Interviewer: What is the target?

Designer: A bacterial MmeI-like N-terminal domain-containing protein. The sequence used may be just one domain of it.

Interviewer: And where is the site?

Designer: It spans a helical stretch and the neighboring strands and loops, mixing charged and hydrophobic side chains. A 74-residue minibinder meets it with two helices. Every structure and outcome here is a computed prediction, untested by experiment.

Interviewer: The target sequence is: MALSWNEIRDRALTFSKEWADTSNEGADAKPFLVEFFNVFGVSRKKMASFEHRVKKLDAHDGYIDLLWKGNILIEMKSRGKSLDKAFTQAKDYLHGLKQHELPKYILVSDFETFRLHDLEEDSIVEFKLSELVQNVQHFASLLGYQKKVY

The starting binder is: LFKNPGEKKIMQKISRKIIKILSKIIKPLDKEVYALTDMGDKMTKKEKKLRTKLIKIIVKLLRIKAKSEAIVNA

Each mutant is compared with the parent, the best design so far. What happens with A66Q?

Designer: A66, on the binder's second helix, rests against the target's Q99. The swap is expected to hurt badly. No reliable binding pose emerges, so I can only infer that the longer glutamine lacks room.

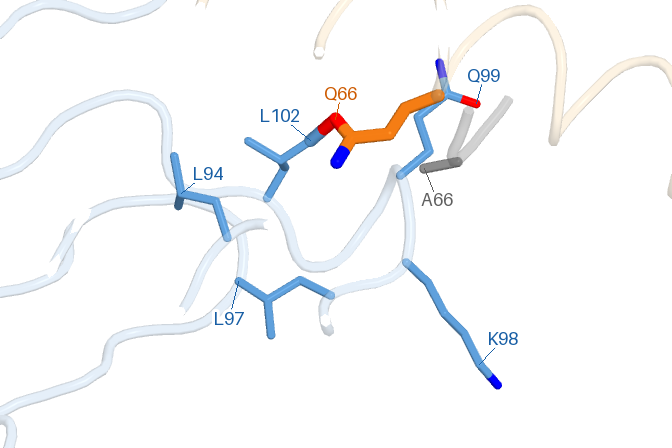
A66Q near the target's Q99 and L102, with the old side chain gray, the new one orange and target residues blue. Only one of the repeated predictions is pictured each time, with dashes for its possible hydrogen bonds; only those that persist from model to model count as bonds in the text.

Interviewer: What about I58L/A66G?

Designer: I58, also on the second helix, only grazes the target's K91, while A66 meets Q99. The pair ranks far worse, and the binder cannot be placed with confidence. Leucine changes the branching and glycine can loosen a helix, but this mutant cannot separate their effects.

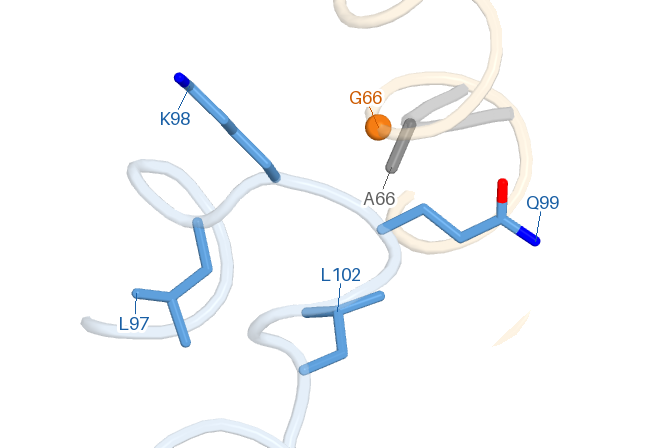
A66G near the target's L97, K98, Q99 and L102.

Interviewer: And I58M by itself?

Designer: It replaces that same isoleucine at the edge of K91. The calculation strongly disfavors it, again without a dependable pose. So slight a contact doesn't explain the loss. Isoleucine's shape may help support the binder's own fold.

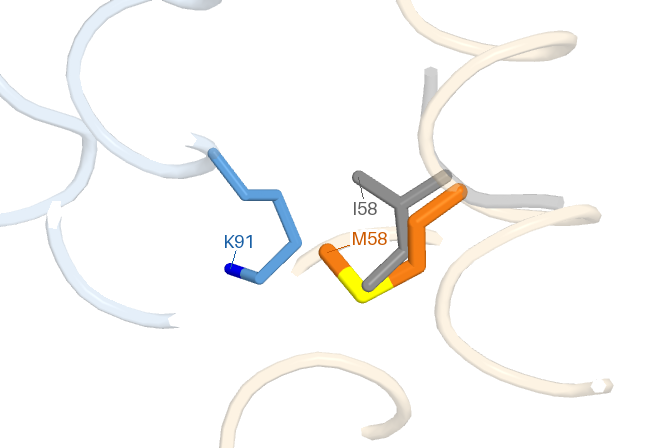
I58M beside the target's K91.

Interviewer: How does V59W fare?

Designer: The binder's V59 nestles against the target's L94 and L119. With tryptophan, it is predicted to bind far worse and finds no convincing placement. The double ring is probably too large for the space between those leucines.

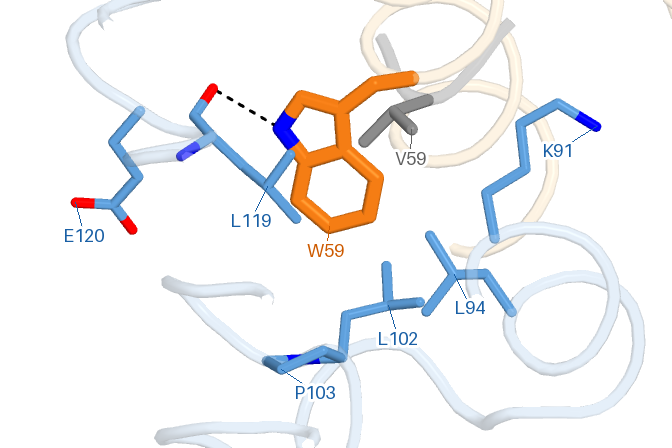
V59W among the target's L94, L102 and L119.

Interviewer: What does Y34M do on the first helix?

Designer: Y34 lies against the target's H60, T88 and D92, and hydrogen-bonds to D92. This mutant ranks much worse, with its pose uncertain. Methionine has neither the flat ring nor the hydroxyl, and either could matter.

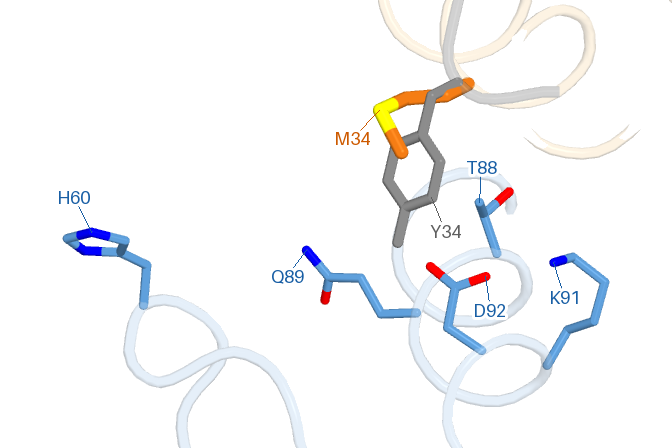
Y34M near the target's H60, T88 and D92.

Interviewer: And T52V?

Designer: T52, on the second helix, just brushes the target's I124. The swap is expected to help, and this mutant becomes the parent. Valine settles against both F87 and I124. It keeps threonine's shape while trading a hydroxyl for a methyl, which likely suits these nonpolar neighbors.

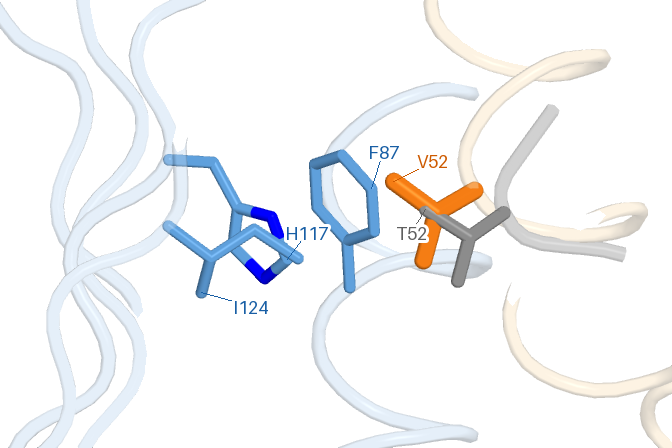
T52V beside the target's F87 and I124.

Interviewer: What comes of R63Y?

Designer: The binder's R63 leans on the target's L102, hydrogen-bonds to the backbone of P103 and forms a salt bridge with E120. Tyrosine is heavily disfavored. It keeps only the L102 contact, and the binder's V52 comes away from F87 and I124, although its K60 gains a salt bridge with the target's D122. Arginine's long reach and hydrogen-bonding tip seem to suit these loops better than a rigid ring.

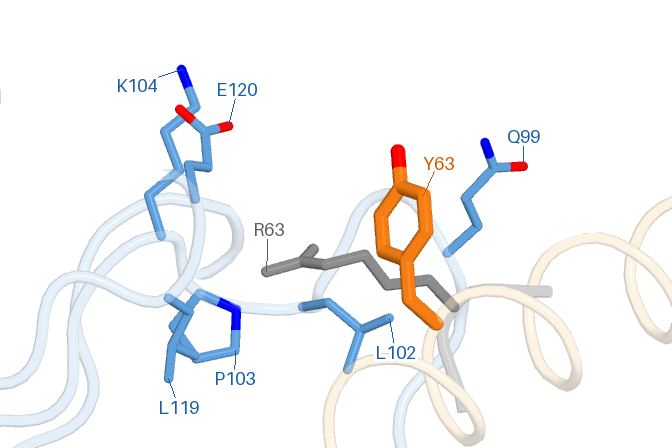
R63Y near the target's L102, P103 and E120.

Interviewer: How about Y34N?

Designer: In this parent, Y34 covers the target's T88 and D92 and still hydrogen-bonds to D92. The mutant is predicted to bind much worse. Asparagine scarcely reaches either residue, and the binder's V33 and T37 lose their packing on T88. Taken with methionine, this suggests the position needs tyrosine's combination of a broad ring and a distant polar tip.

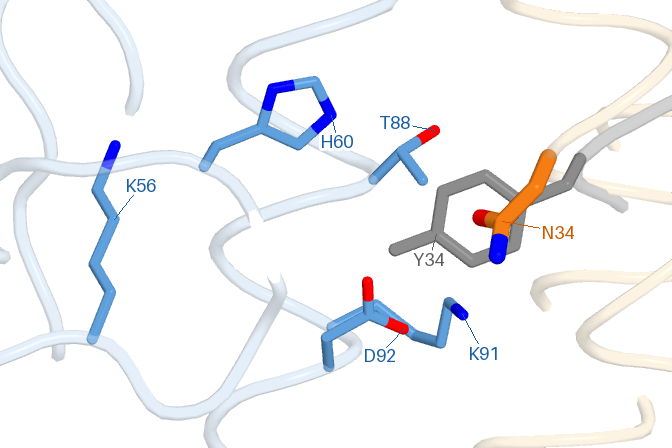
Y34N near the target's T88, K91 and D92.

Interviewer: What happens with D30Y/K48R?

Designer: D30, on the first helix, forms a salt bridge with the target's K91 and a hydrogen bond to H95, while sitting near the like-charged D92. K48, on the second helix, makes only glancing contact with D84 in this parent. Together the swaps rank far worse. With no trustworthy pose, I cannot assign the loss to either.

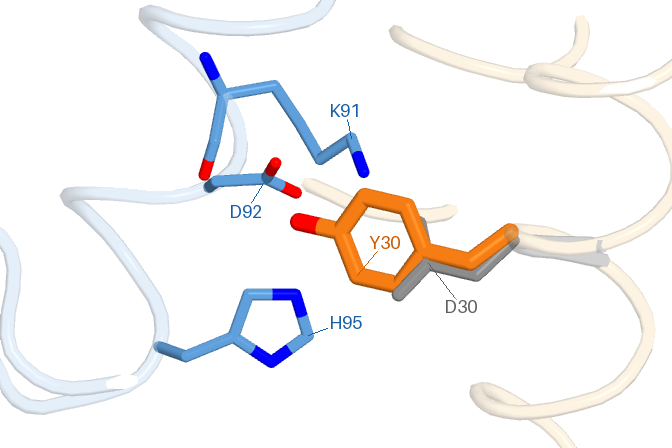
D30Y laid onto the parent's pose, near the target's K91, D92 and H95.

Interviewer: And D30Y alone?

Designer: It replaces the same aspartate facing K91 and H95, with K48 untouched. This too is expected to hurt severely and leaves the pose unresolved. Tyrosine is therefore enough to cause such a drop, perhaps because its ring crowds this polar spot. The effect of K48R stays unknown.

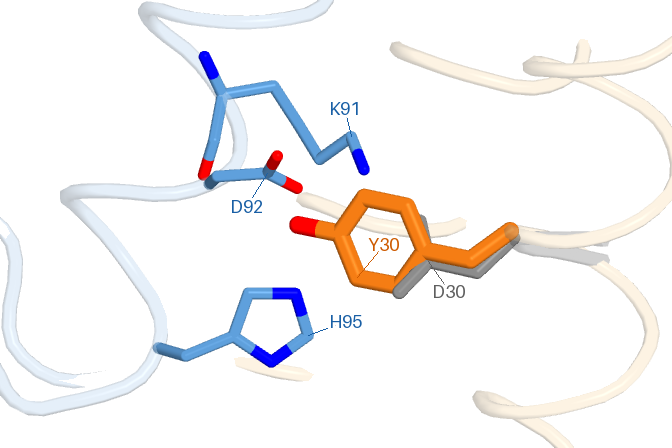
D30Y alone, laid onto the parent's pose beside the target's K91, D92 and H95.

Interviewer: What about K56F?

Designer: K56, on the second helix, hydrogen-bonds to the target's backbone at D118, E121 and S123. The calculation favors the swap, so it joins T52V in the parent. Phenylalanine lies across L119, D122 and I124, and the binder's K60 forms a salt bridge with D122. Meanwhile V52 loses F87, and R63 loses its bridge to E120. Covering hydrophobic surface is plausibly worth more than lysine's hydrogen bonds, which compete with water.

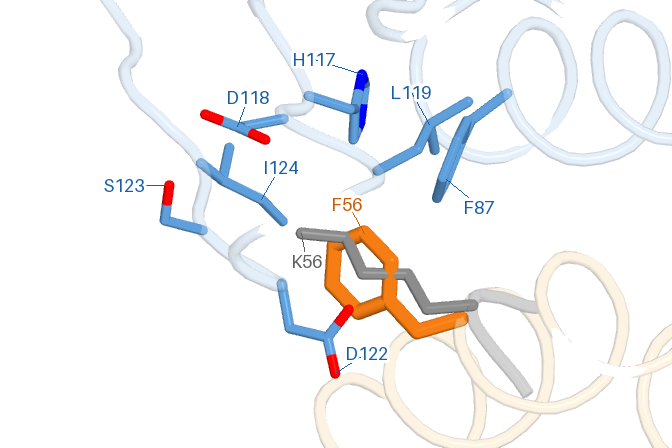
K56F among the target's L119, D122 and I124.

Interviewer: How does D30E compare?

Designer: D30 still pairs with the target's K91 and H95, close to D92. The mutant ranks about the same, and the parent stays. Glutamate keeps both bonds and the nearby like charge, so the extra length appears to change little.

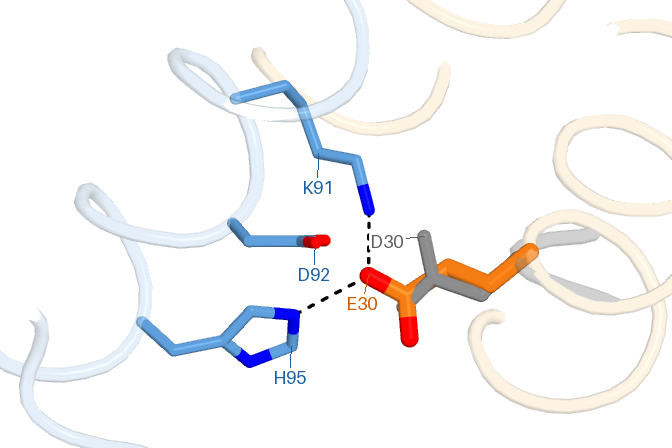
D30E beside the target's K91, D92 and H95.

Interviewer: And R51H/V59A?

Designer: Both are on the second helix. R51 lies against the target's D84, making a salt bridge and a backbone hydrogen bond there. It also hydrogen-bonds to T88 and sits near the like-charged R115. V59 touches L94 and L119.

The pair is predicted to bind better, and both swaps carry forward. H51 keeps the D84 packing and T88 hydrogen bond without the repulsion from R115, while A59 touches only L119. The binder's K48 now bridges to D84, its M43 rests on D84, and its F56 reaches H117. Smaller side chains may let the helix seat better, but neither swap can be credited separately.

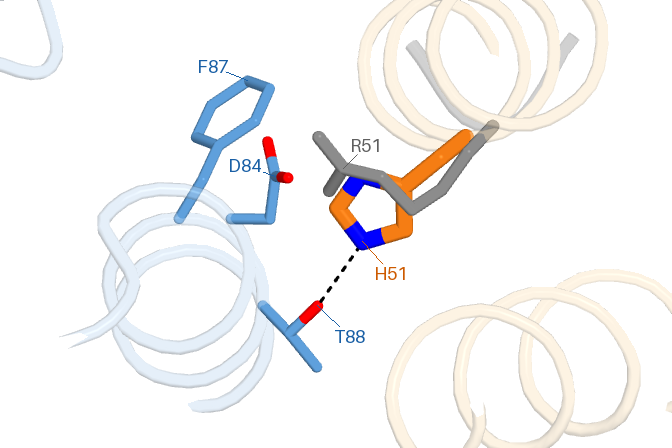
R51H near the target's D84, F87 and T88.

Interviewer: What does V33L/A70I do?

Designer: V33, on the first helix, sits against the target's T88, and A70, on the second, hardly meets Q99. This mutant ranks worse. L33 keeps the T88 contact and I70 presses against Q99, so the contacts don't explain the decline, and either swap could be responsible.

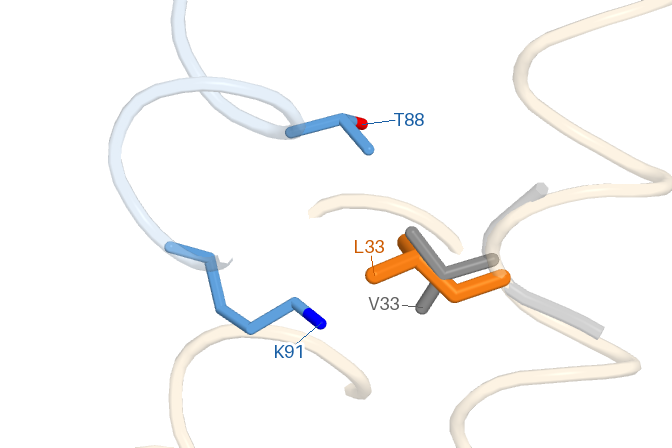
V33L beside the target's T88 and K91.

Interviewer: What about D30S?

Designer: The aspartate again has its salt bridge to K91 and hydrogen bond to H95. The calculation shows no real preference, so D30 stays. Serine gives up both, and the repulsion from D92, but hydrogen-bonds to K91, as the binder's Y34 now does too. The negative charge looks dispensable if a modest polar side chain remains.

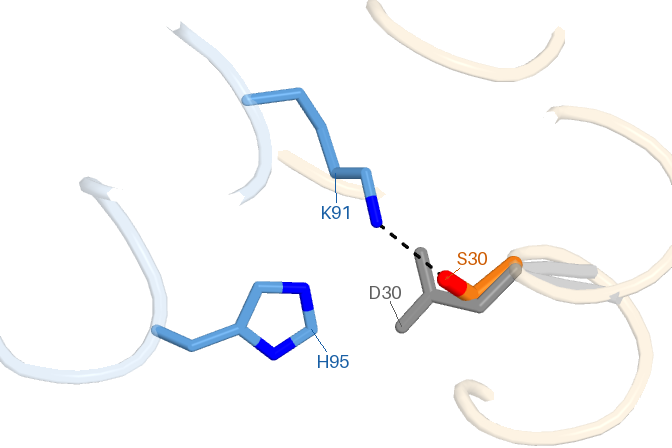
D30S beside the target's K91 and H95.

Interviewer: And A66G on its own?

Designer: A66 still rests on the target's Q99. The ranking is essentially unchanged, and alanine is kept. Glycine barely reaches Q99, so being small may matter more than making that contact. This points toward I58L in the earlier pair, although the parent was different then.

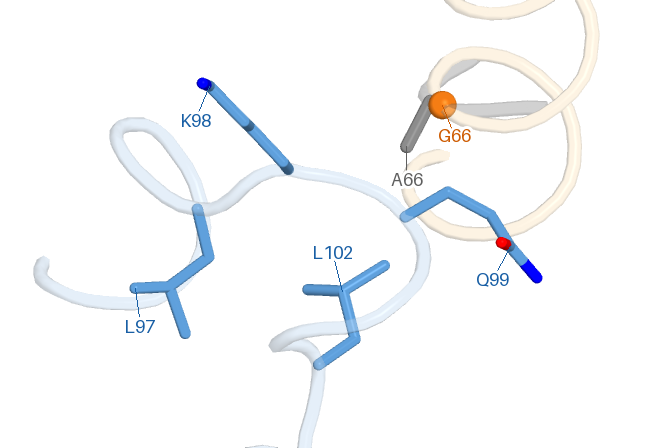
A66G alone, near the target's Q99 and L102.

Interviewer: How does I58H do?

Designer: In this parent, I58 sits firmly against the target's K91. Histidine is strongly disfavored. It still contacts K91, but the binder's D30 loses H95, V33 loses T88 and M43 loses D84, despite some gains along the second helix. As with methionine, a differently shaped side chain may disturb how the binder's helices sit together.

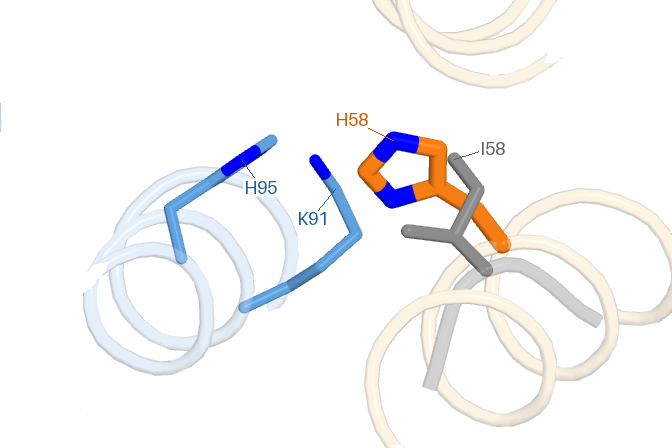
I58H near the target's K91 and H95.

Interviewer: Which design is best overall?

Designer: The one carrying R51H/T52V/K56F/V59A. It ranks far better than the start, with a confidently predicted interface.

Its sequence is: LFKNPGEKKIMQKISRKIIKILSKIIKPLDKEVYALTDMGDKMTKKEKKLHVKLIFIIAKLLRIKAKSEAIVNA

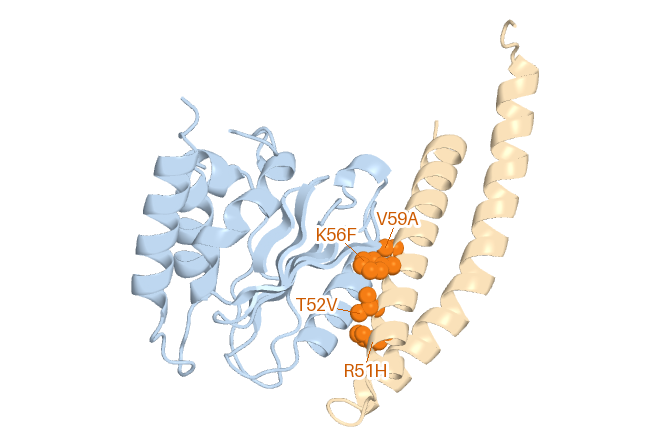
The whole final complex, with the target pale blue, the binder pale orange and side chains that differ from the start as orange spheres.

Interviewer: So what does this target want from a binder?

Designer: The predictions favor hydrophobic cover for the target's L119 and I124, supplied by the binder's V52 and F56, with I55 against F87 and L62 against L94. Along the target's helical stretch, they favor tyrosine at binder position 34, bonded to D92, and isoleucine at 58, beside K91. Arginine is preferred to tyrosine at 63, where it reaches the P103 backbone. Histidine at 51 and alanine at 59 are favored as a pair, and position 30 accepts aspartate, glutamate or serine.

They disfavor large rings at 30 and 59, glutamine in place of a small residue at 66, and enlarging 33 and 70 together. Every replacement tried at 34 and 58 also ranks far worse, so those two are best left as they are.